# Minibinder replacements on a helical face of RuvC

The binder covers a mostly helical surface in the C-terminal part of its target, with an adjoining loop and a turn and strand from near the N-terminus. The surface mixes hydrophobic and polar side chains with exposed backbone. The target is the crossover junction endodeoxyribonuclease RuvC from Acidobacteriota.

Target sequence: MRILGIDPGSITTGYGIIDYERGRLALVDQGSISTPRGAELSERLGIIHEKLLVVIARTQPSSVAVETPFAGHNVKSLIQLAHARGVILLAIRSAQLEMFEYSPRSVKSAVVGYGGAEKEQVAKMVRMLLPGCASMKMTVDAADALAIAICHAHTAGTAARLKIRA

Starting binder, 82 residues: MPPELSEEEIDAMSEDELYDYLYSRAPPSISEDTFRRMLEAFLGGIYSGTDDISDDGWEQVFEVLSSNPDAFRRFRELYLRR

Backbone model:
């Protein structure tokens, strides 16, 4: 199955696409969507939406995983994040893709085994789990997006195995 | 600290030899049973049956794997073939 992971942000949105098959993870693509310095919010949201649709069209994922906001953001930052999330959700819906949401703690637990892990530890494990990724230039946002995709791959794989054993 | 293995040495090792190498790098406080369960979680994404493992235990095993990335990657490659 092909999974698109998205790390939403109003200034920079990370994305990562992986293929998952019985514990095997393969990198398909990764990157970030940056908006111009000084651009108004509506213009930034338009760029995020447009470029995300291009990524979806190019990579053809079967499902999308997105990180939920966490309570540590201040109100202004949370509002800006919510705007970016809105256009991202619209793009996913417009492409008729199934979406799954994960908390930051769930992502960390699924990648490095515990929810209190530092982002650096998560990014390091992402590079170790994806063949060909070790020397690749990768933004923090792209690494976070790949971690979200891996979280979904592992969560879906675990749920399927538990159903069989029941 | 023992020297790191070369790529040629790692490529020549069996799955069992790679496991033994990785476990040899773990702190003495980590039991083999704990190490094996955590390693299997990192390899297959199966975290059920690991609720008794502390955050410190996870971090210690993560440090072993991240300090020996070529051995971990090769072990994972062999492990997943089956």
């Amino acid at each position: 199955m092909r999974i698109l992971g998205i790390d939403p942000g109003s200034i920079t949105t990370g994305y990562g696409i992986i293929d998952y098959e019985r514990g095997r993870l393969a990198l398909v693509d990764q990157g970030s969507i940056s908006t111009p310095r000084g651009a108004e919010l509506s213009e930034r949201l338009g760029i995020i939406h447009e470029k995300l649709l291009v990524v979806i069209a190019r990579t053809q994922p079967s499902s999308v995983a997105v990180e939920t906001p966490f309570a540590g953001h201040n109100v202004k930052s949370l509002i800006q994040l919510a705007h970016a999330r809105g256009v991202i959700l619209l793009a996913i819906r417009s492409a008729q893709l199934e979406m799954f949401e994960y908390s930051p703690r769930s992502v960390k637990s699924a990648v490095v085994g515990y929810g209190g892990a530092e982002k650096e530890q998560v990014a390091k494990m992402v590079r170790m789990l994806l063949p060909g990724c070790a020397s690749m230039k990768m933004t923090v946002d792209a690494a976070d997006a790949l971690a979200i995709a891996i979280c979904h791959a592992h969560t879906a794989g675990t749920a399927a195995r538990l159903k069989i054993r029941a | 600290m023992p020297p790191e293995l070369s790529e040629e040495e790692i490529d020549a090792m069996s799955e069992d030899e790679l496991y033994d190498y990785l476990y040899s790098r773990a702190p003495p406080s980590i039991s083999e049973d704990t190490f094996r369960r955590m390693l299997e979680a990192f390899l297959g994404g199966i975290y059920s049956g690991t609720d008794d493992i502390s955050d410190d235990g996870w971090e210690q095993v993560f440090e072993v794997l991240s300090s020996n990335p070529d051995a971990f990657r090769r072990f994972r490659e062999l492990y997943l073939r089956r």

All structures and outcomes here are computed predictions, with no experiment to confirm them. Each round modifies the incumbent, the best design so far. Replacements are always in the binder.

## Round 1: aspartate in place of Arg76, methionine in place of Leu80

Where these replacements are made in the fifth helix, predicted affinity slips. They reverse a charge and exchange a branched hydrophobic side chain for a flexible one. Neither the variant nor the starting design is placed reliably on the target, so contacts offer no explanation.

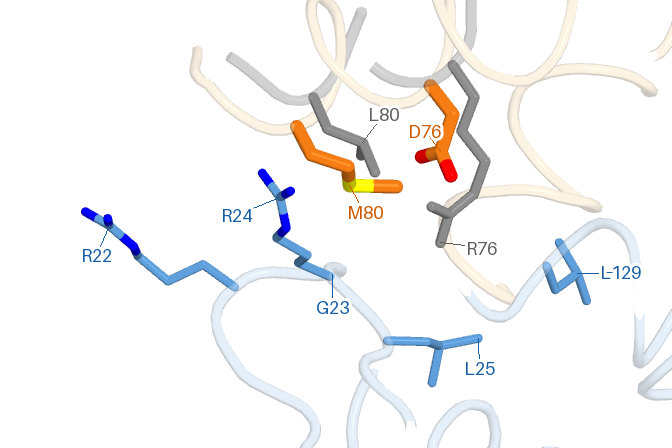
Asp76 and Met80 near the target's Gly23, Arg24 and Leu129, with old side chains gray, new ones orange and target residues blue. Dashes in these pictures mark polar contacts in a single prediction; the text counts only contacts that most of the models share.

## Round 2: arginine in place of Leu43, methionine in place of Arg81

The Arg43/Met81 variant looks like a worse binder in the prediction. The third helix gains a charge and the fifth loses one. Placement stays uncertain, and the effects cannot be separated.

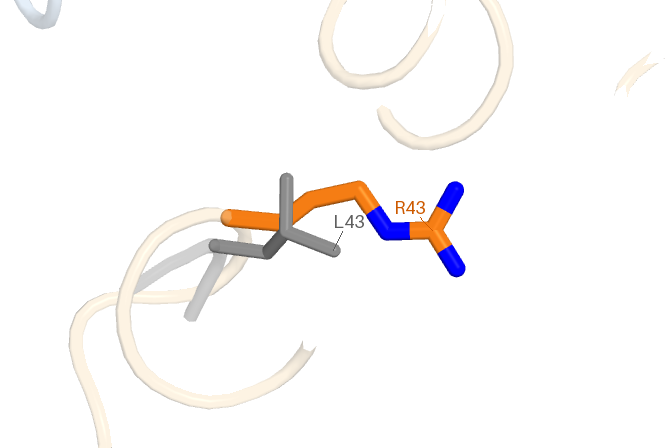
Arg43, with no target residue close enough to draw.

## Round 3: methionine in place of Phe42, glutamate in place of Gly45

As a variant of the incumbent, this pair is a weaker predicted binder. Losing a ring from the third helix or flexibility from the following loop could be responsible, but there is no dependable pose to examine.

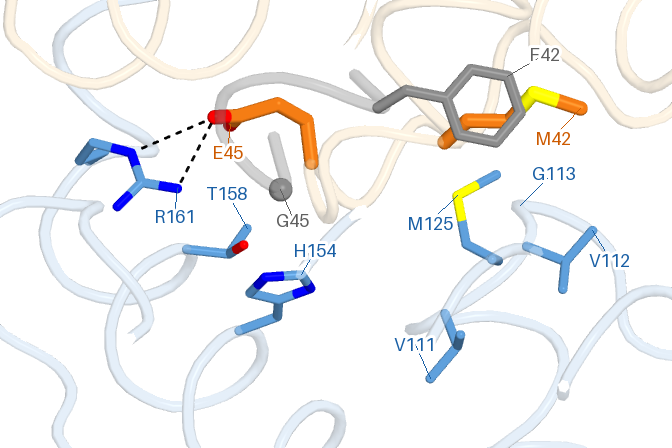
Met42 and Glu45 with the target's Val112, Met125 and His154.

## Round 4: tyrosine in place of Phe42, methionine in place of Ile46

The Tyr42/Met46 variant is predicted to engage the target about as strongly as the incumbent. Position 42 stays aromatic and loop position 46 hydrophobic, which may explain the tolerance. The pose remains unresolved.

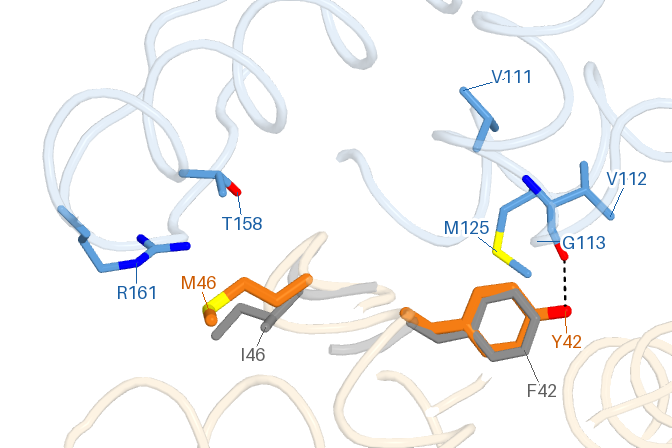
Tyr42 and Met46 with the target's Val112, Met125 and Arg161.

## Round 5: glutamate in place of Phe42

Swap in Glu42 and the binder ends up weaker in the model, again without a trustworthy pose. Together with the methionine and tyrosine variants, this suggests a preference for a ring here.

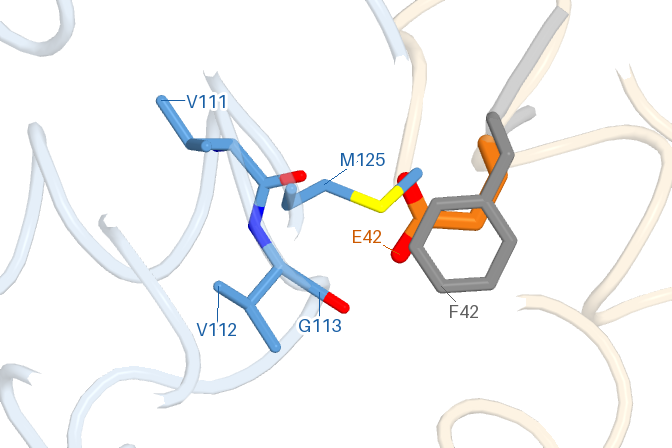
Glu42 with the target's Val111, Val112 and Met125.

## Round 6: tyrosine in place of Phe72

Where Tyr72 enters the fifth helix, computed affinity falls. The only addition is a hydroxyl, which is costly to bury without a partner. With the pose unsettled, that explanation is conjecture.

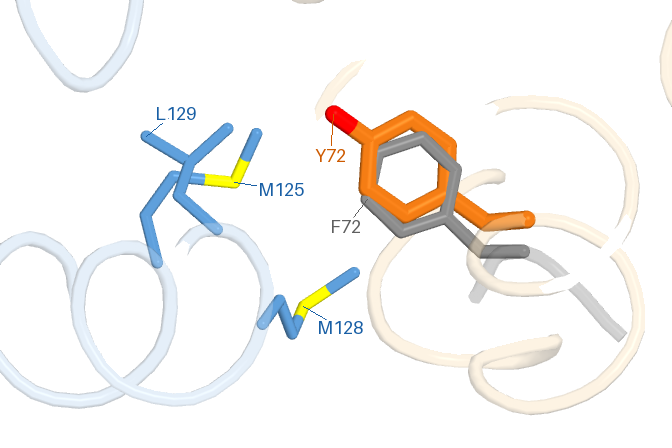
Tyr72 with the target's Met125, Met128 and Leu129.

## Round 7: threonine in place of Tyr47

The Thr47 variant is modelled as a worse binder than the incumbent. A broad ring in the loop gives way to a short polar side chain, though no reliable contacts show what is lost.

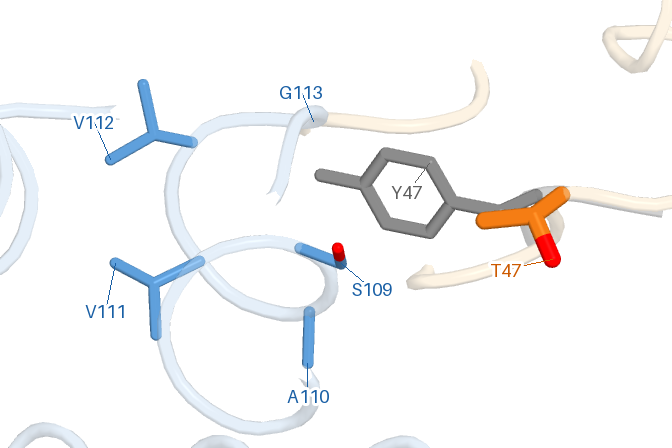
Thr47 with the target's Ser109 through Gly113.

## Round 8: asparagine in place of Ile46, lysine in place of Glu59

As a variant of the incumbent, this pair is predicted to bind about equally well. A more polar loop and a charge reversal in the fourth helix leave placement uncertain. The starting design remains the incumbent.

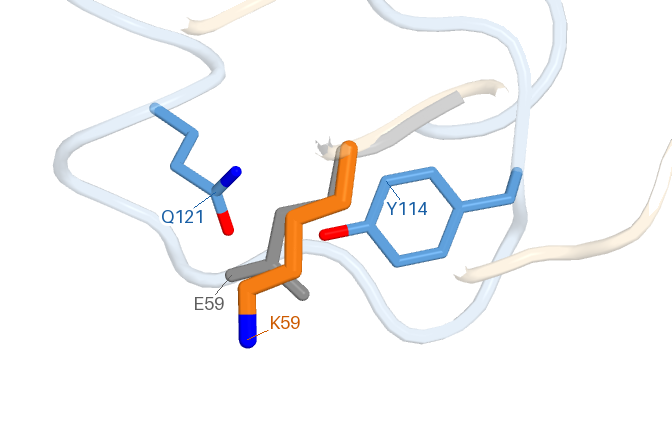
Lys59 with the target's Tyr114 and Gln121.

## Round 9: lysine in place of both Trp58 and Glu59

The Lys58/Lys59 variant is predicted to engage the target far more strongly, and becomes the incumbent. A well-defined pose appears. Lys58 hydrogen-bonds to the backbone of the target's Gly113 and rests against its Tyr114, while Lys59 grazes the target's Tyr114 and Gln121.

Lysine suits this loop, offering a hydrocarbon stem for the ring and a donor for exposed backbone. Lys59 brought no gain alongside Asn46, which points toward Lys58, but the two lysines may act together.

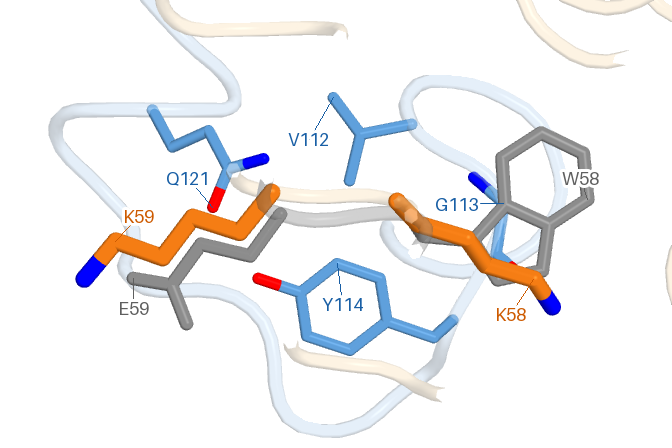
Lys58 and Lys59 with the target's Gly113, Tyr114 and Gln121.

## Round 10: arginine in place of Tyr47

Swap in Arg47 and the binder ends up far weaker in the prediction. Tyr47 lies across the target's Ala110, Val111, Val112 and Gly113, hydrogen-bonding to the Val111 backbone. Arginine only brushes the target's His154, suggesting that a charged chain cannot replace a ring on this nonpolar patch.

The pose shifts, and the binder's Ser66 loses the target's Met128. Contacts form with the target's tail without making up the loss: binder Tyr19 meets Ile164 and Arg165, and binder Asp20 forms a salt bridge with Arg165.

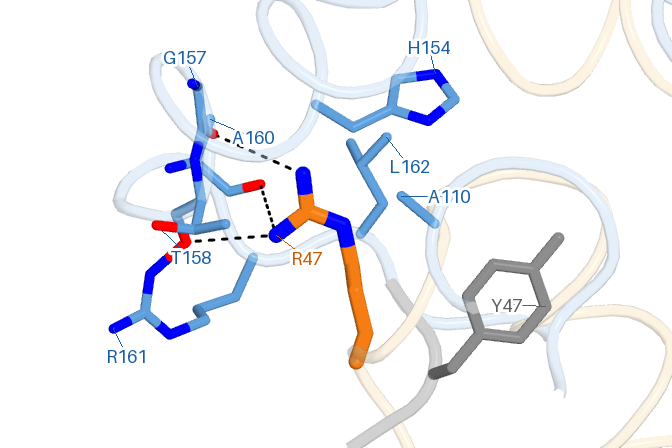
Arg47 with the target's Ala110, His154 and Arg161.

## Round 11: leucine in place of Lys58

Where Leu58 is introduced, predicted affinity drops sharply and the pose becomes unreliable. Leucine's side chain cannot supply lysine's hydrogen bond to the target's Gly113. Since tryptophan also gave no settled pose, hydrophobic bulk appears insufficient here.

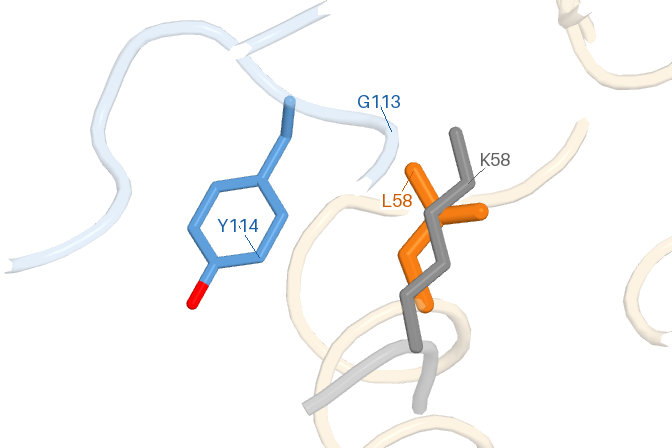
Leu58 with the target's Gly113 and Tyr114.

## Round 12: phenylalanine in place of Tyr47, leucine in place of Val61

The Phe47/Leu61 variant looks neither better nor worse in the model, and is not kept. Phe47 covers the same target patch as tyrosine, without the hydrogen bond. Neither residue at position 61, in the fourth helix, holds a steady target contact. The tail contacts of binder Tyr19 and Asp20 appear again, and Ser66 loses the target's Met128.

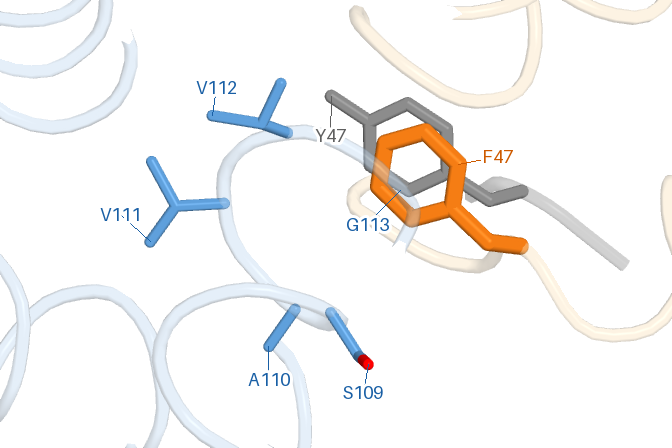
Phe47 with the target's Ser109 through Gly113.

## Round 13: threonine in place of Gly45, asparagine in place of Phe62

As a variant of the incumbent, this pair is a far weaker predicted binder, with no dependable pose. Gly45 lightly contacts the target's Ala110 and His154, while Phe62 sits against its Gln121, Lys124 and Met125. Small, polar asparagine probably cannot cover that helical face, but threonine may also crowd or stiffen the binder's loop.

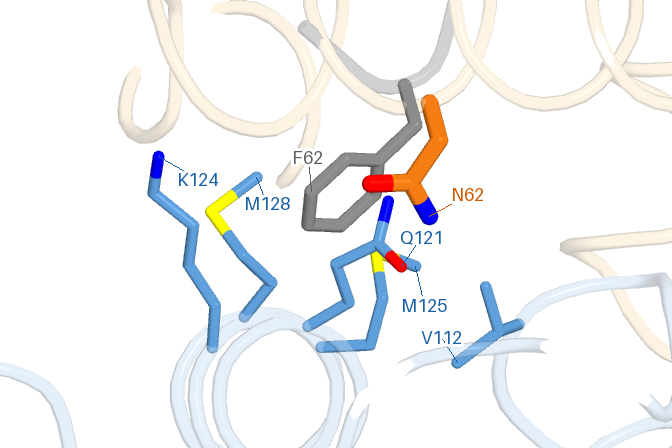
Asn62 with the target's Val112, Gln121, Lys124 and Met125.

## Round 14: phenylalanine in place of Tyr47

The Phe47 variant is predicted to engage the target more strongly, and becomes the incumbent. The ring still covers the target's Ala110 through Gly113, so the lost hydrogen bond to Val111 seems dispensable. Comparison with round 12 suggests that Leu61 cancelled the benefit, and this time Ser66 keeps its contact.

Binder Tyr19 and Asp20 gain their tail contacts, but they also did so with Arg47, so those alone cannot explain the improvement.

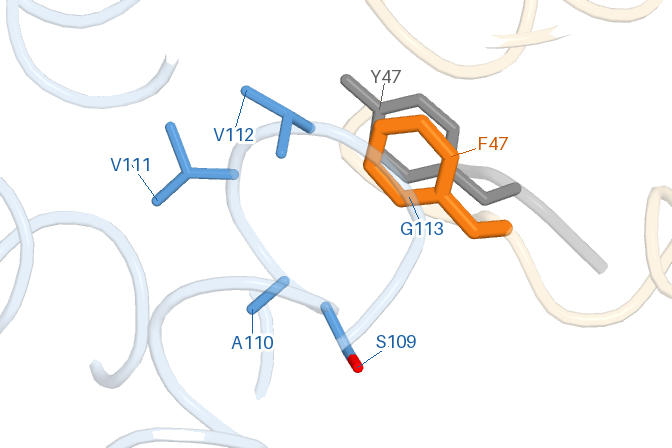
Phe47 with the target's Ala110, Val111, Val112 and Gly113.

## Round 15: aspartate in place of Tyr19, arginine in place of Lys58

Swap in Asp19 and Arg58 and the binder ends up much weaker in the model, losing its defined pose. The second helix gives up the ring that meets the target's Ile164 and Arg165. Arginine retains lysine's charge, but its broader tip may fit poorly beside the target's Gly113 and Tyr114. Either replacement could be responsible.

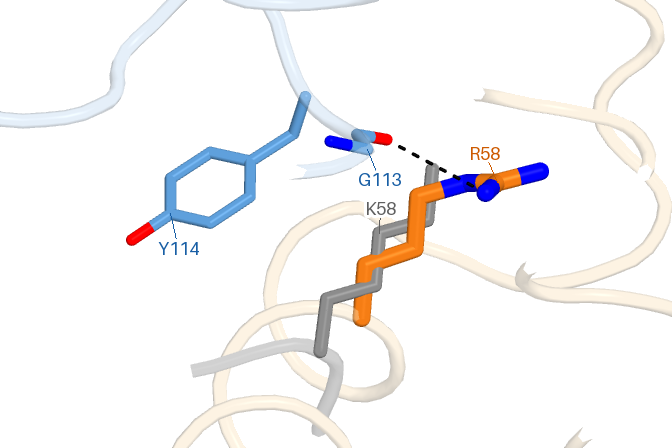
Arg58 with the target's Gly113 and Tyr114.

## Round 16: isoleucine in place of Arg73, serine in place of Phe75

Where these fifth-helix replacements are made, predicted affinity climbs, and both are carried forward. Arg73 has no lasting target contact, whereas Ile73 settles against the target's Pro131, a reasonable nonpolar match. Ser75 gives up phenylalanine's contact with the target's Ile164, and binder Tyr19 and Asp20 also release the tail. The trade seems favorable, though neither replacement is tested alone.

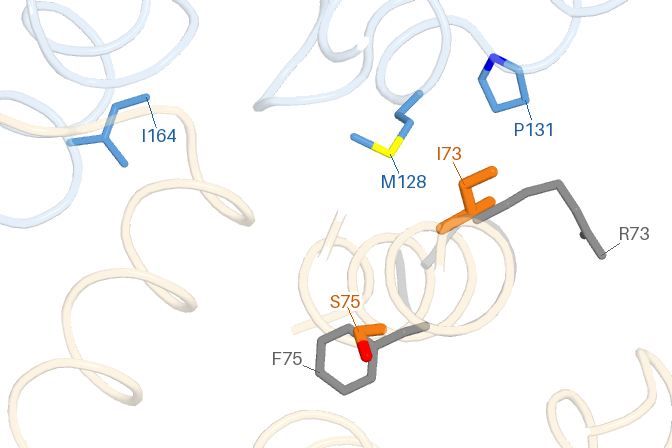
Ile73 and Ser75 with the target's Met128, Pro131 and Ile164.

## Round 17: alanine in place of both Leu43 and Ser66

The Ala43/Ala66 variant looks about as good as the incumbent in the prediction, and is not kept. Position 43 has no steady target contact either way. Ser66, in the fourth helix, skims the target's Lys124 and Met128, and alanine skims only Met128. Elsewhere, binder Ile46, Phe72 and Ile73 lose the target's Arg161, Leu129 and Pro131, respectively. The contacts do not explain why this costs so little.

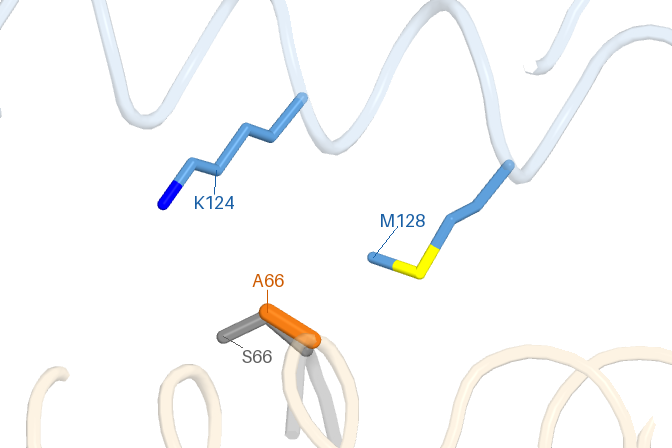
Ala66 with the target's Lys124 and Met128.

## The resulting binder and what the target favors

The best design is that of round 16, carrying Phe47, Lys58, Lys59, Ile73 and Ser75. It is predicted to bind far better than the start, through a confidently modelled interface.

Final sequence: MPPELSEEEIDAMSEDELYDYLYSRAPPSISEDTFRRMLEAFLGGIFSGTDDISDDGKKQVFEVLSSNPDAFIRSRELYLRR

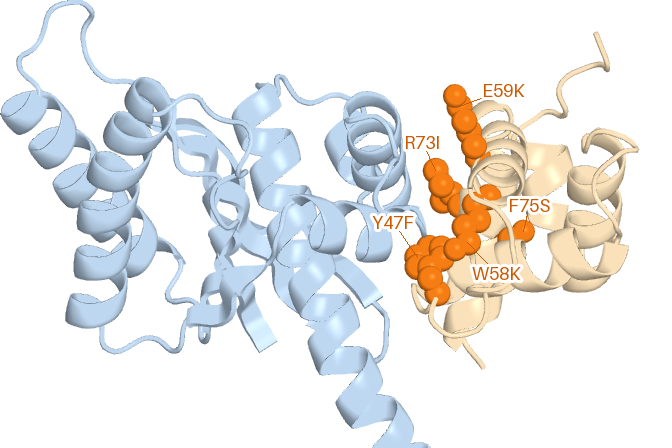
The final complex, with the target pale blue, the binder pale orange and side chains that differ from the start as orange spheres.

The predictions favor lysine at binder position 58, reaching the backbone of the target's Gly113 and lying against Tyr114, which binder Asp55 and Lys59 also contact. They favor a ring at position 47, preferably phenylalanine, over the target's Ala110 through Gly113.

Further binder rings cover the neighboring helical surface: Phe42 on Val112 and Met125, Phe62 on Val112, Gln121, Lys124 and Met125, and Phe72 on Met125, Met128 and Leu129. At the edges, binder Ile46 meets Arg161, Ile73 meets Pro131, and Arg76 and Leu80 hydrogen-bond to the backbone at Gly23 and Arg24. These preferences are less certain, resting on contacts, paired replacements or rounds without a reliable pose. Contacts with the target's Ile164 and Arg165 appear optional.

The predictions argue against leucine at 58, arginine or threonine at 47, glutamate at 42, tyrosine at 72 and, alongside Phe47, leucine at 61. Asn62 and Arg58 are also suspect, though each is tried only with another replacement.